Nanobody substitutions against a Gigaspora margarita kinase

The target is a calmodulin-dependent protein kinase from Gigaspora margarita, possibly a single domain of it: MNNINLGYNYEHGIGVEKDVHKAFIYYQESAEMGHANGTFSVGYCYHYGIGVDKDEHKAFIYYQKSAEMGHVGGTDNVGYCYEYGFGVEKDENKA

The starting nanobody is: DVQLVESGGGLVQPGGSLRLSCAASESIVSLFLVAWYRQGPGEQRELVAVIYARGGTDYADSVKGRFTISRDNAKNMVYLLMSNLRPEDTAVYYCNRGHGEPWGQGTQVTVSS

This is the structural model for those sequences.
Amino acid sequence: MNNINLGYNYEHGIGVEKDVHKAFIYYQESAEMGHANGTFSVGYCYHYGIGVDKDEHKAFIYYQKSAEMGHVGGTDNVGYCYEYGFGVEKDENKA
Amino acid sequence: DVQLVESGGGLVQPGGSLRLSCAASESIVSLFLVAWYRQGPGEQRELVAVIYARGGTDYADSVKGRFTISRDNAKNMVYLLMSNLRPEDTAVYYCNRGHGEPWGQGTQVTVSS
């Protein structure tokens, strides 16, 4: 079972008791292994405060890293971040 | 709070098509993502498709090429067009914006001859 699936199961309580902190840890481990989906998921956790305190700037940083890895959601969310100034100064040229 | 409500499920024959709807109570323009999940009998809930705020999409391998997620910002709707349906697509389908939001009632899709 890979770390992204373990994170997903703990986030949603699938086959285990829901535990968002464990979900974050598994996503973080996936990101450290260089997986784009894990990197995106860490950004998502900071975005919504899942297993960690909300941090809009860290959310942006991880979305950007996932975008650099080719993650569709990361690319989309970086554009959104610049368009609306989420976690980064608004910049329509970079949106 | 944005409330999401699923509809459009039903009984279809293998090879058939069905379009599910996800109706939002408020504008969806500001949502970072909306995703469809499904849970088959005795199975764990799984991600099916996701659409992001600026139109990017991604799909589970099991539905790639058969399912299409789309959004209509003017109507505050997200759709899942399911084509070439198979018995293994039988499940309750849920739409959700992710981030710890409660699950809705879902909409049942049954693919049976």

The site is largely helical and rich in aromatic residues, including the target's Phe40, Tyr44, His47, Tyr48 and Tyr80, with acidic Asp76 and Glu83 alongside. Numbering is sequential along each chain. All structures and binding effects here are computed and await experimental testing. Each design modifies the template, meaning the best nanobody so far, initially the starting sequence.

What does R54E+H99Y do? In CDR2, Arg54 forms a salt bridge with target Glu83, while CDR3's His99 rests against target Tyr44 and Tyr48. Predicted affinity decreases, and no reliable binding pose emerges. Glutamate may repel Glu83, though either substitution could be responsible.

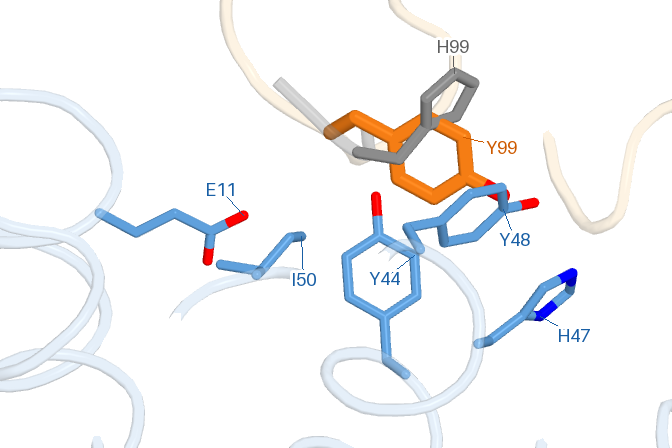
H99Y overlaid on the template's pose near target Tyr44 and Tyr48, with the old side chain gray, the new orange and target residues blue. In every panel, a dashed line is a polar contact in that particular model; a bond that most other predictions lack is treated as absent in the text.

How does A53H fare? Ala53 in CDR2 touches target Tyr80 and makes a backbone hydrogen bond to target Asp76. Predicted affinity decreases. The nanobody's placement becomes uncertain, so contacts offer no explanation.

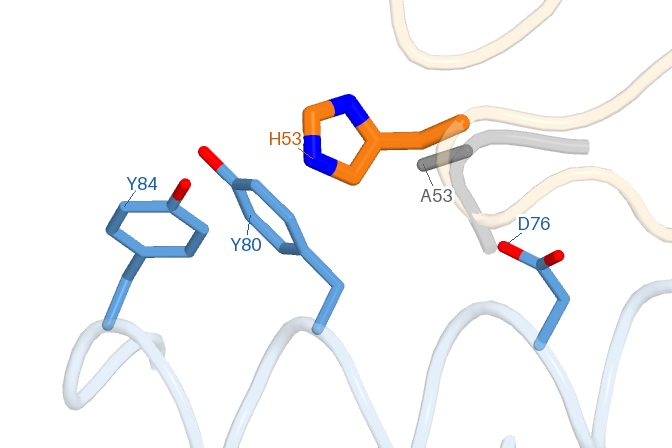
A53H beside target Asp76, Tyr80 and Tyr84.

What about A53K, at the same spot beside target Asp76 and Tyr80? Predicted affinity decreases, again without a dependable pose. A positive charge near the target's acids is apparently not enough.

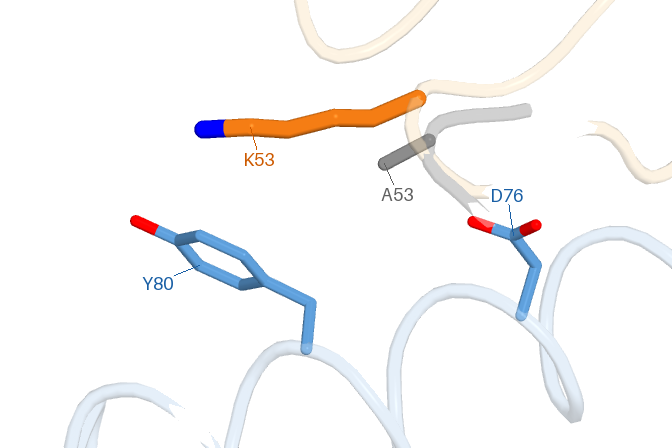
A53K with target Asp76 and Tyr80.

What follows from F32I+R54N? CDR1's Phe32 nestles among target His47, Tyr63, Asn77, Tyr80 and Phe86, and Arg54 pairs with target Glu83. Predicted affinity decreases and the binding mode is unresolved. Losing the ring, the charge or both could explain it.

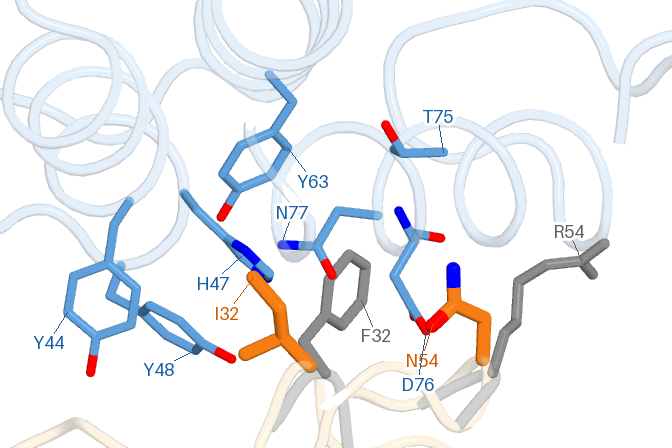
F32I+R54N superimposed on the template's pose near target His47, Tyr63 and Asp76.

What happens with F32W+G56A? Phe32 occupies that aromatic pocket, and CDR2's Gly56 hydrogen-bonds through its backbone to target Asp76. Predicted affinity increases, and both substitutions enter the template. Trp32 trades target Tyr63 for Cys81, while Ala56 keeps the bond and adds packing against target Val72 and Asp76. Either may improve the fit, despite binder Leu33 leaving target Tyr44 and binder Tyr52 leaving Val72.

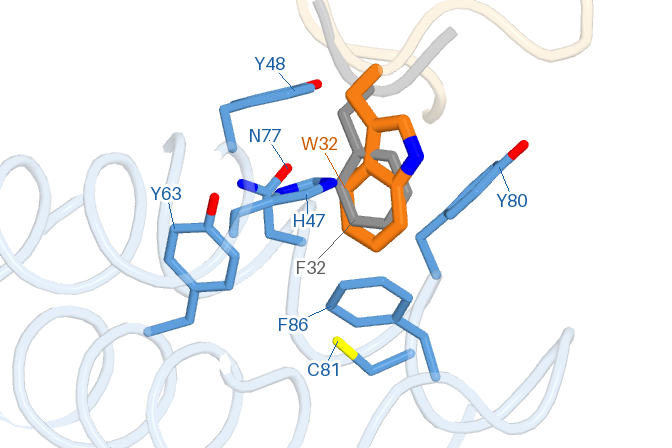
F32W among target His47, Asn77, Tyr80, Cys81 and Phe86.

How does R54F compare? Besides its salt bridge, Arg54 lies along target Asp76, Gly79 and Tyr80 and now hydrogen-bonds to the backbone of target Ala95. Predicted affinity decreases sharply, leaving no credible pose. Phenylalanine can supply neither the charge nor that hydrogen bond, which probably accounts for the loss.

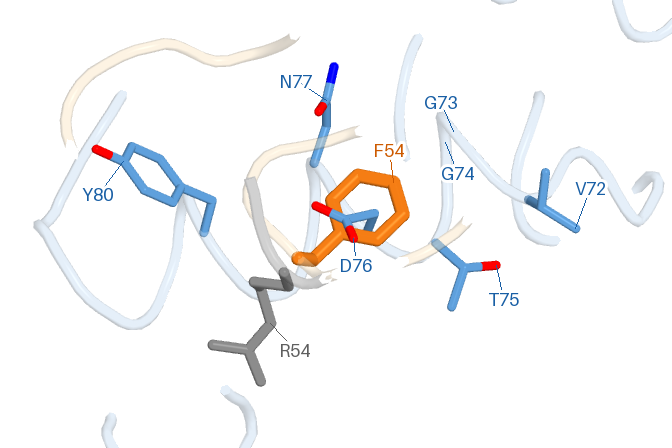
R54F placed on the template's pose near target Asp76 and Tyr80.

What does A53H do on this template? Ala53 still meets target Asp76 and Tyr80. This time predicted affinity increases, and His53 is kept. It has the same partners as alanine, so the contacts leave the gain unexplained. The reversal suggests that its value depends on Trp32, Ala56 or both.

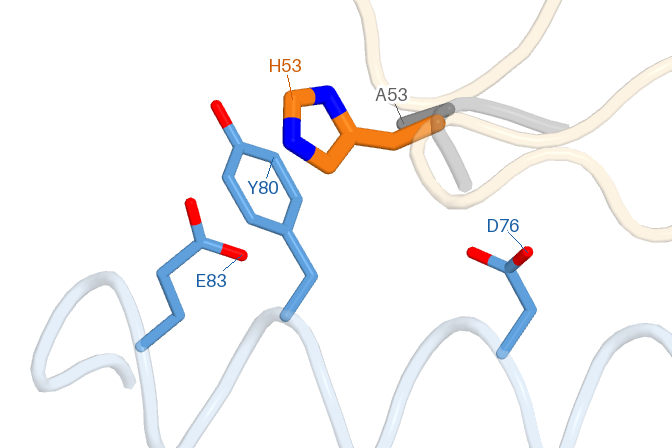
A53H beside target Asp76, Tyr80 and Glu83.

What is the effect of H99R+G100A in CDR3? His99 contacts target Tyr44, Tyr48 and Ile50, while Gly100 has no lasting partner. There is a large decrease in predicted affinity. Arg99 retains Tyr44, reaches target His12 and forms a salt bridge with target Glu11, but abandons Tyr48 and Ile50. The lost packing may outweigh the new charge pair, or Ala100, still without a partner, may constrain the loop.

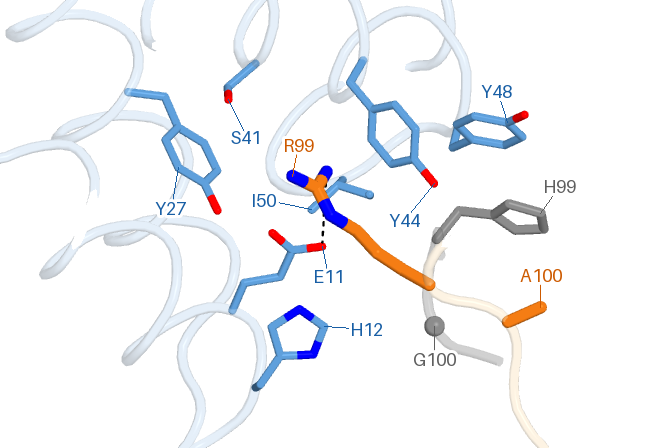
H99R+G100A near target Glu11, His12, Tyr44 and Tyr48.

Where does R54I+G98S lead? Arg54 links target Glu83 and Ala95, and CDR3's Gly98 only grazes target Tyr44. Predicted affinity decreases steeply, with no settled pose. Isoleucine cannot make arginine's polar links, although Ser98 may share the blame.

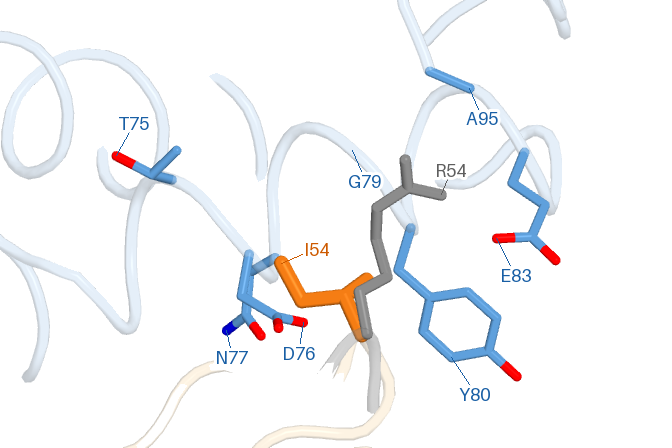
R54I overlaid on the template's pose near target Asp76, Glu83 and Ala95.

And L31E+R54Y? CDR1's Leu31 brushes target Tyr80, while Arg54 holds target Glu83. Predicted affinity decreases greatly, and the complex cannot be modelled reliably. The pair removes a positive charge and adds a negative one, plausibly a poor match for nearby target acids.

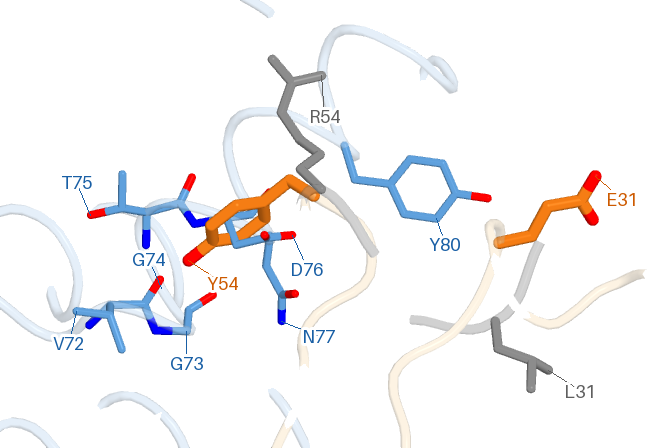
L31E+R54Y superimposed on the template's pose near target Asp76 and Tyr80.

What does S30H change? Ser30 in CDR1 makes a backbone hydrogen bond to target Tyr80. Predicted affinity decreases. His30 keeps that bond and gains no partner, so the contacts do not reveal why.

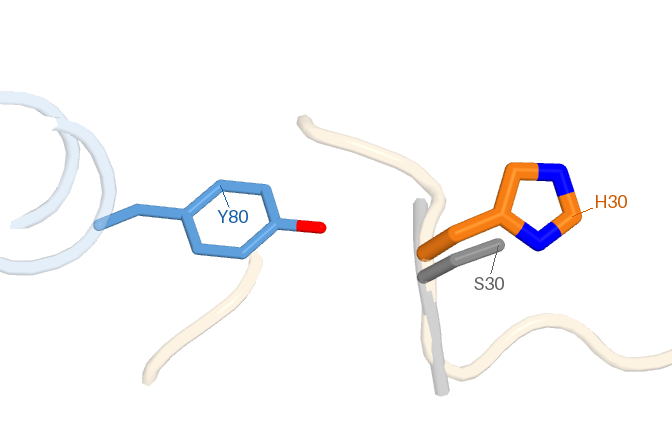
S30H next to target Tyr80.

How does W32Q perform? Trp32 sits against target His47, Asn77, Tyr80, Cys81 and Phe86. The result is a decrease in predicted affinity. Gln32 hydrogen-bonds to target Tyr48 and Asn77 but loses Cys81 and Phe86, and the hydrogen bonds from binder Ser30 to Tyr80 and Arg54 to Ala95 disappear. New polar contacts seem a poor exchange for a broad ring here.

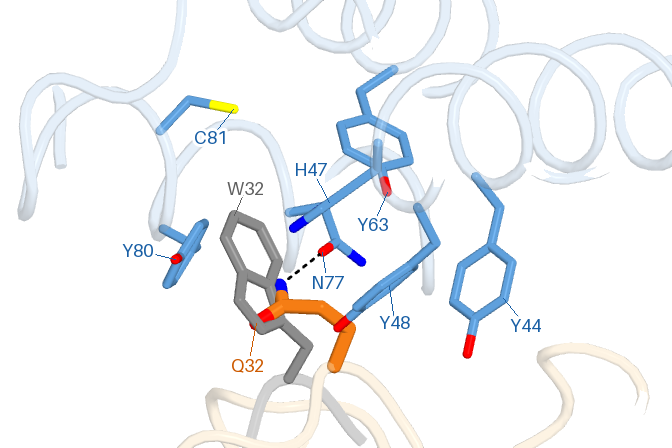
W32Q among target His47, Tyr48, Asn77 and Tyr80.

What comes of Y52M+H53W in CDR2? Tyr52 covers target Phe40, Gly73 and Asp76, and His53 meets target Asp76 and Tyr80. Predicted affinity decreases markedly, and the pose is uncertain. Methionine may miss tyrosine's flat packing, or tryptophan may be too bulky.

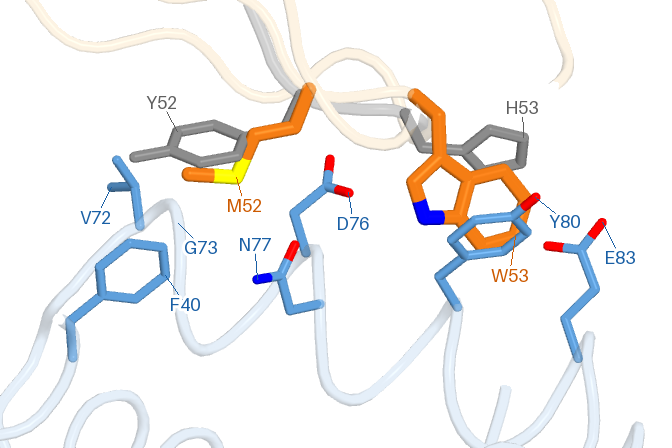
Y52M+H53W placed on the template's pose near target Phe40, Asp76 and Tyr80.

What does R54Y do alone, replacing the arginine that reaches target Glu83 and Ala95? Predicted affinity decreases sharply, without a trustworthy pose. The earlier loss therefore did not require Glu31, and a hydroxyl appears unable to replace arginine's charged tip.

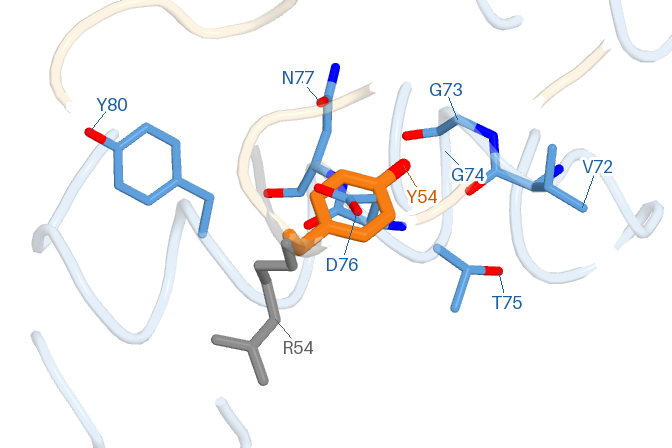
R54Y overlaid on the template's pose near target Asp76 and Tyr80.

How about W32Q+T57N? Trp32 fills the pocket by target Cys81 and Phe86, while CDR2's Thr57 skims target Val72. Predicted affinity decreases. Gln32 again loses Cys81 and Phe86, and Asn57 stays peripheral. Since W32Q alone is unfavorable, it is the likelier cause.

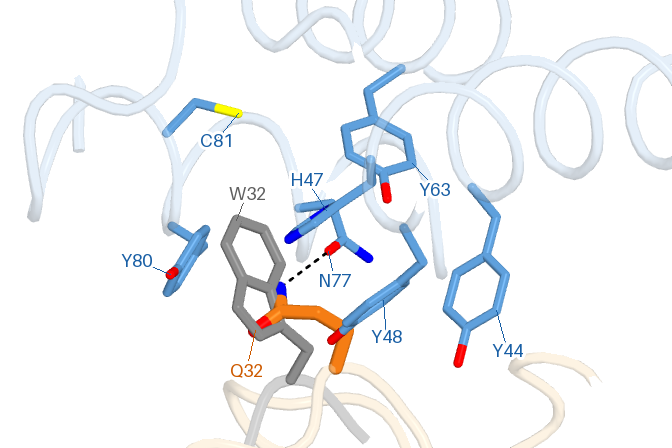
W32Q with target His47, Tyr48, Tyr80 and Cys81.

What happens when W32F restores the original ring between target His47, Tyr80 and Phe86? Predicted affinity decreases substantially, and no convincing pose remains. This isolates tryptophan's importance in the current template, perhaps because its larger ring fills the pocket better.

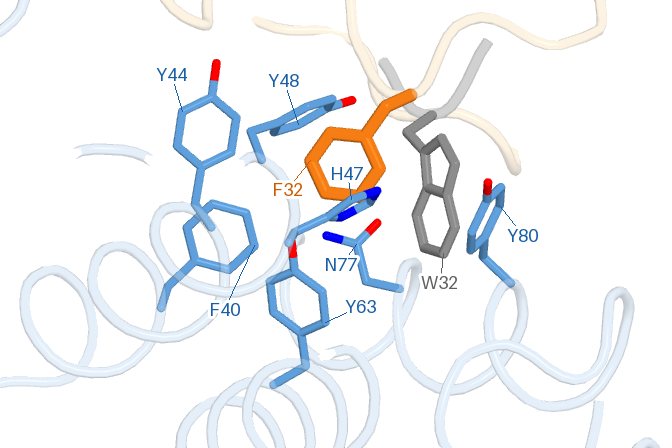
W32F near target His47, Tyr63 and Tyr80.

What does T57L bring? Thr57 has only a glancing contact with target Val72. Predicted affinity increases greatly, and Leu57 joins the template. Leucine is just as marginal to the interface, while binder Arg54 gains packing on target Ala95 and binder Tyr52 leaves target Phe40. These shifts hardly explain so large a gain, though an indirect effect on CDR2's shape is possible.

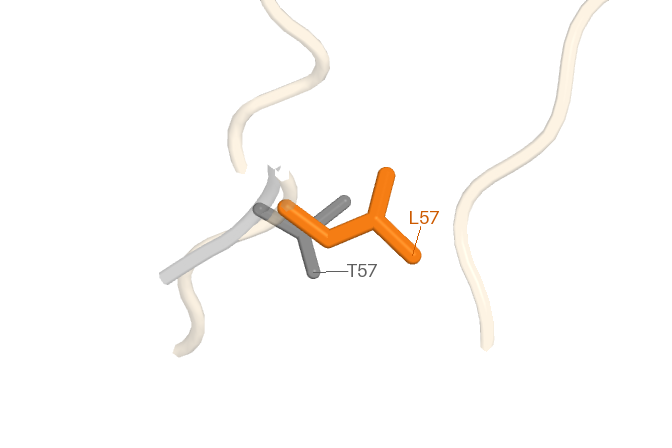
T57L, with no target residue close enough to draw.

How does L57E fare at this position on the fringe of target Val72? Predicted affinity decreases. Glu57 remains peripheral, but binder His53 loses target Tyr84 and Arg54 loses target Ala95, even as other contacts return. Leucine may support the loop's placement better than a charged side chain does.

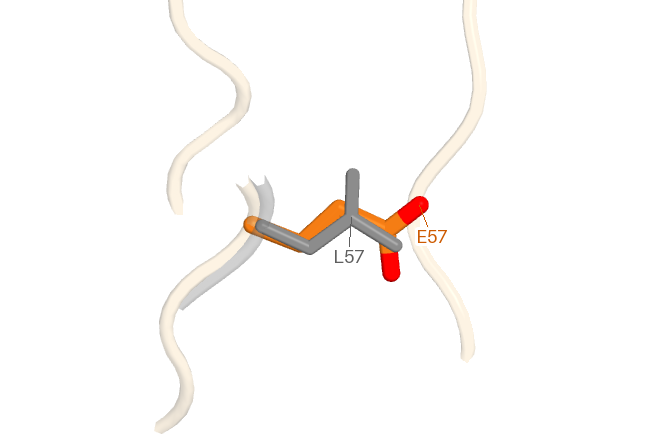
L57E, with no target residue near enough to show.

What does H53Y do? His53 now lies against target Tyr80, Glu83 and Tyr84, hydrogen-bonding to Glu83 and, through its backbone, to Asp76. Predicted affinity decreases strongly, and the nanobody has no well-defined placement. Tyrosine may be too long to reproduce histidine's fit and bond to Glu83.

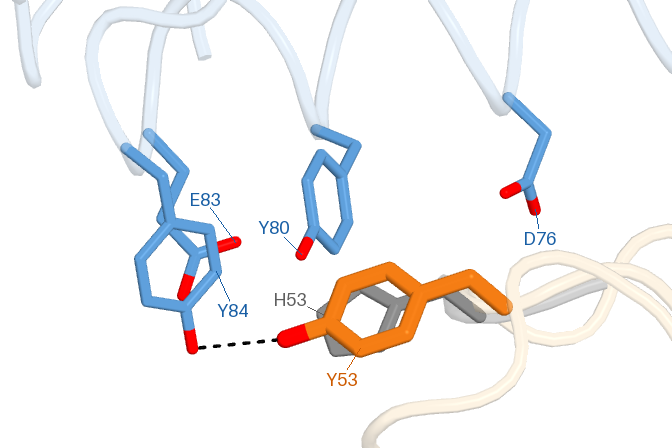
H53Y beside target Asp76, Tyr80, Glu83 and Tyr84.

The best design carries F32W+A53H+G56A+T57L, with a confidently modelled interface and far higher predicted affinity than the start: DVQLVESGGGLVQPGGSLRLSCAASESIVSLWLVAWYRQGPGEQRELVAVIYHRGALDYADSVKGRFTISRDNAKNMVYLLMSNLRPEDTAVYYCNRGHGEPWGQGTQVTVSS

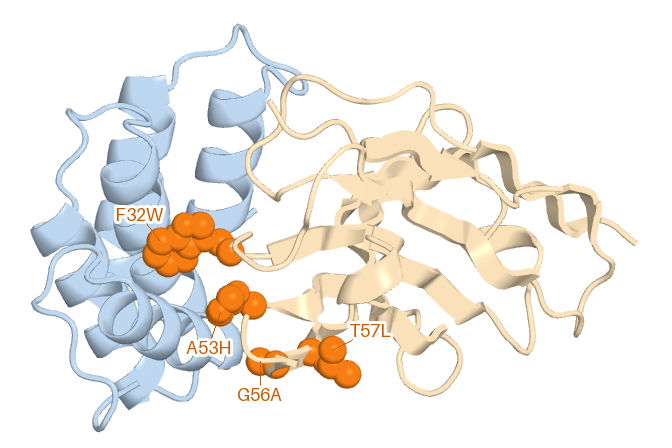
The final complex, with the target pale blue, the nanobody pale orange and side chains that differ from the start as orange spheres.

The predictions favor a binder anchored by CDR1 and CDR2 around the target's Asp76, Tyr80 and Glu83. Binder position 32 prefers a large aromatic side chain, with tryptophan reaching target Cys81 and Phe86. Position 54 favors arginine for its salt bridge to Glu83, and every design replacing it has lower predicted affinity. The backbone of binder residues 53 to 56 hydrogen-bonds to Asp76, with histidine preferred at 53 once Trp32 and Ala56 are present. Leucine is favored at 57 despite scant direct contact.

Binder Tyr52, against target Gly73 and Asp76, and His99, against target Tyr44 and Tyr48, look worth keeping, although neither is substituted alone. The predictions argue against smaller or polar residues at 32, neutral or acidic ones at 54, rings larger than histidine at 53, histidine at 30 and glutamate at 57.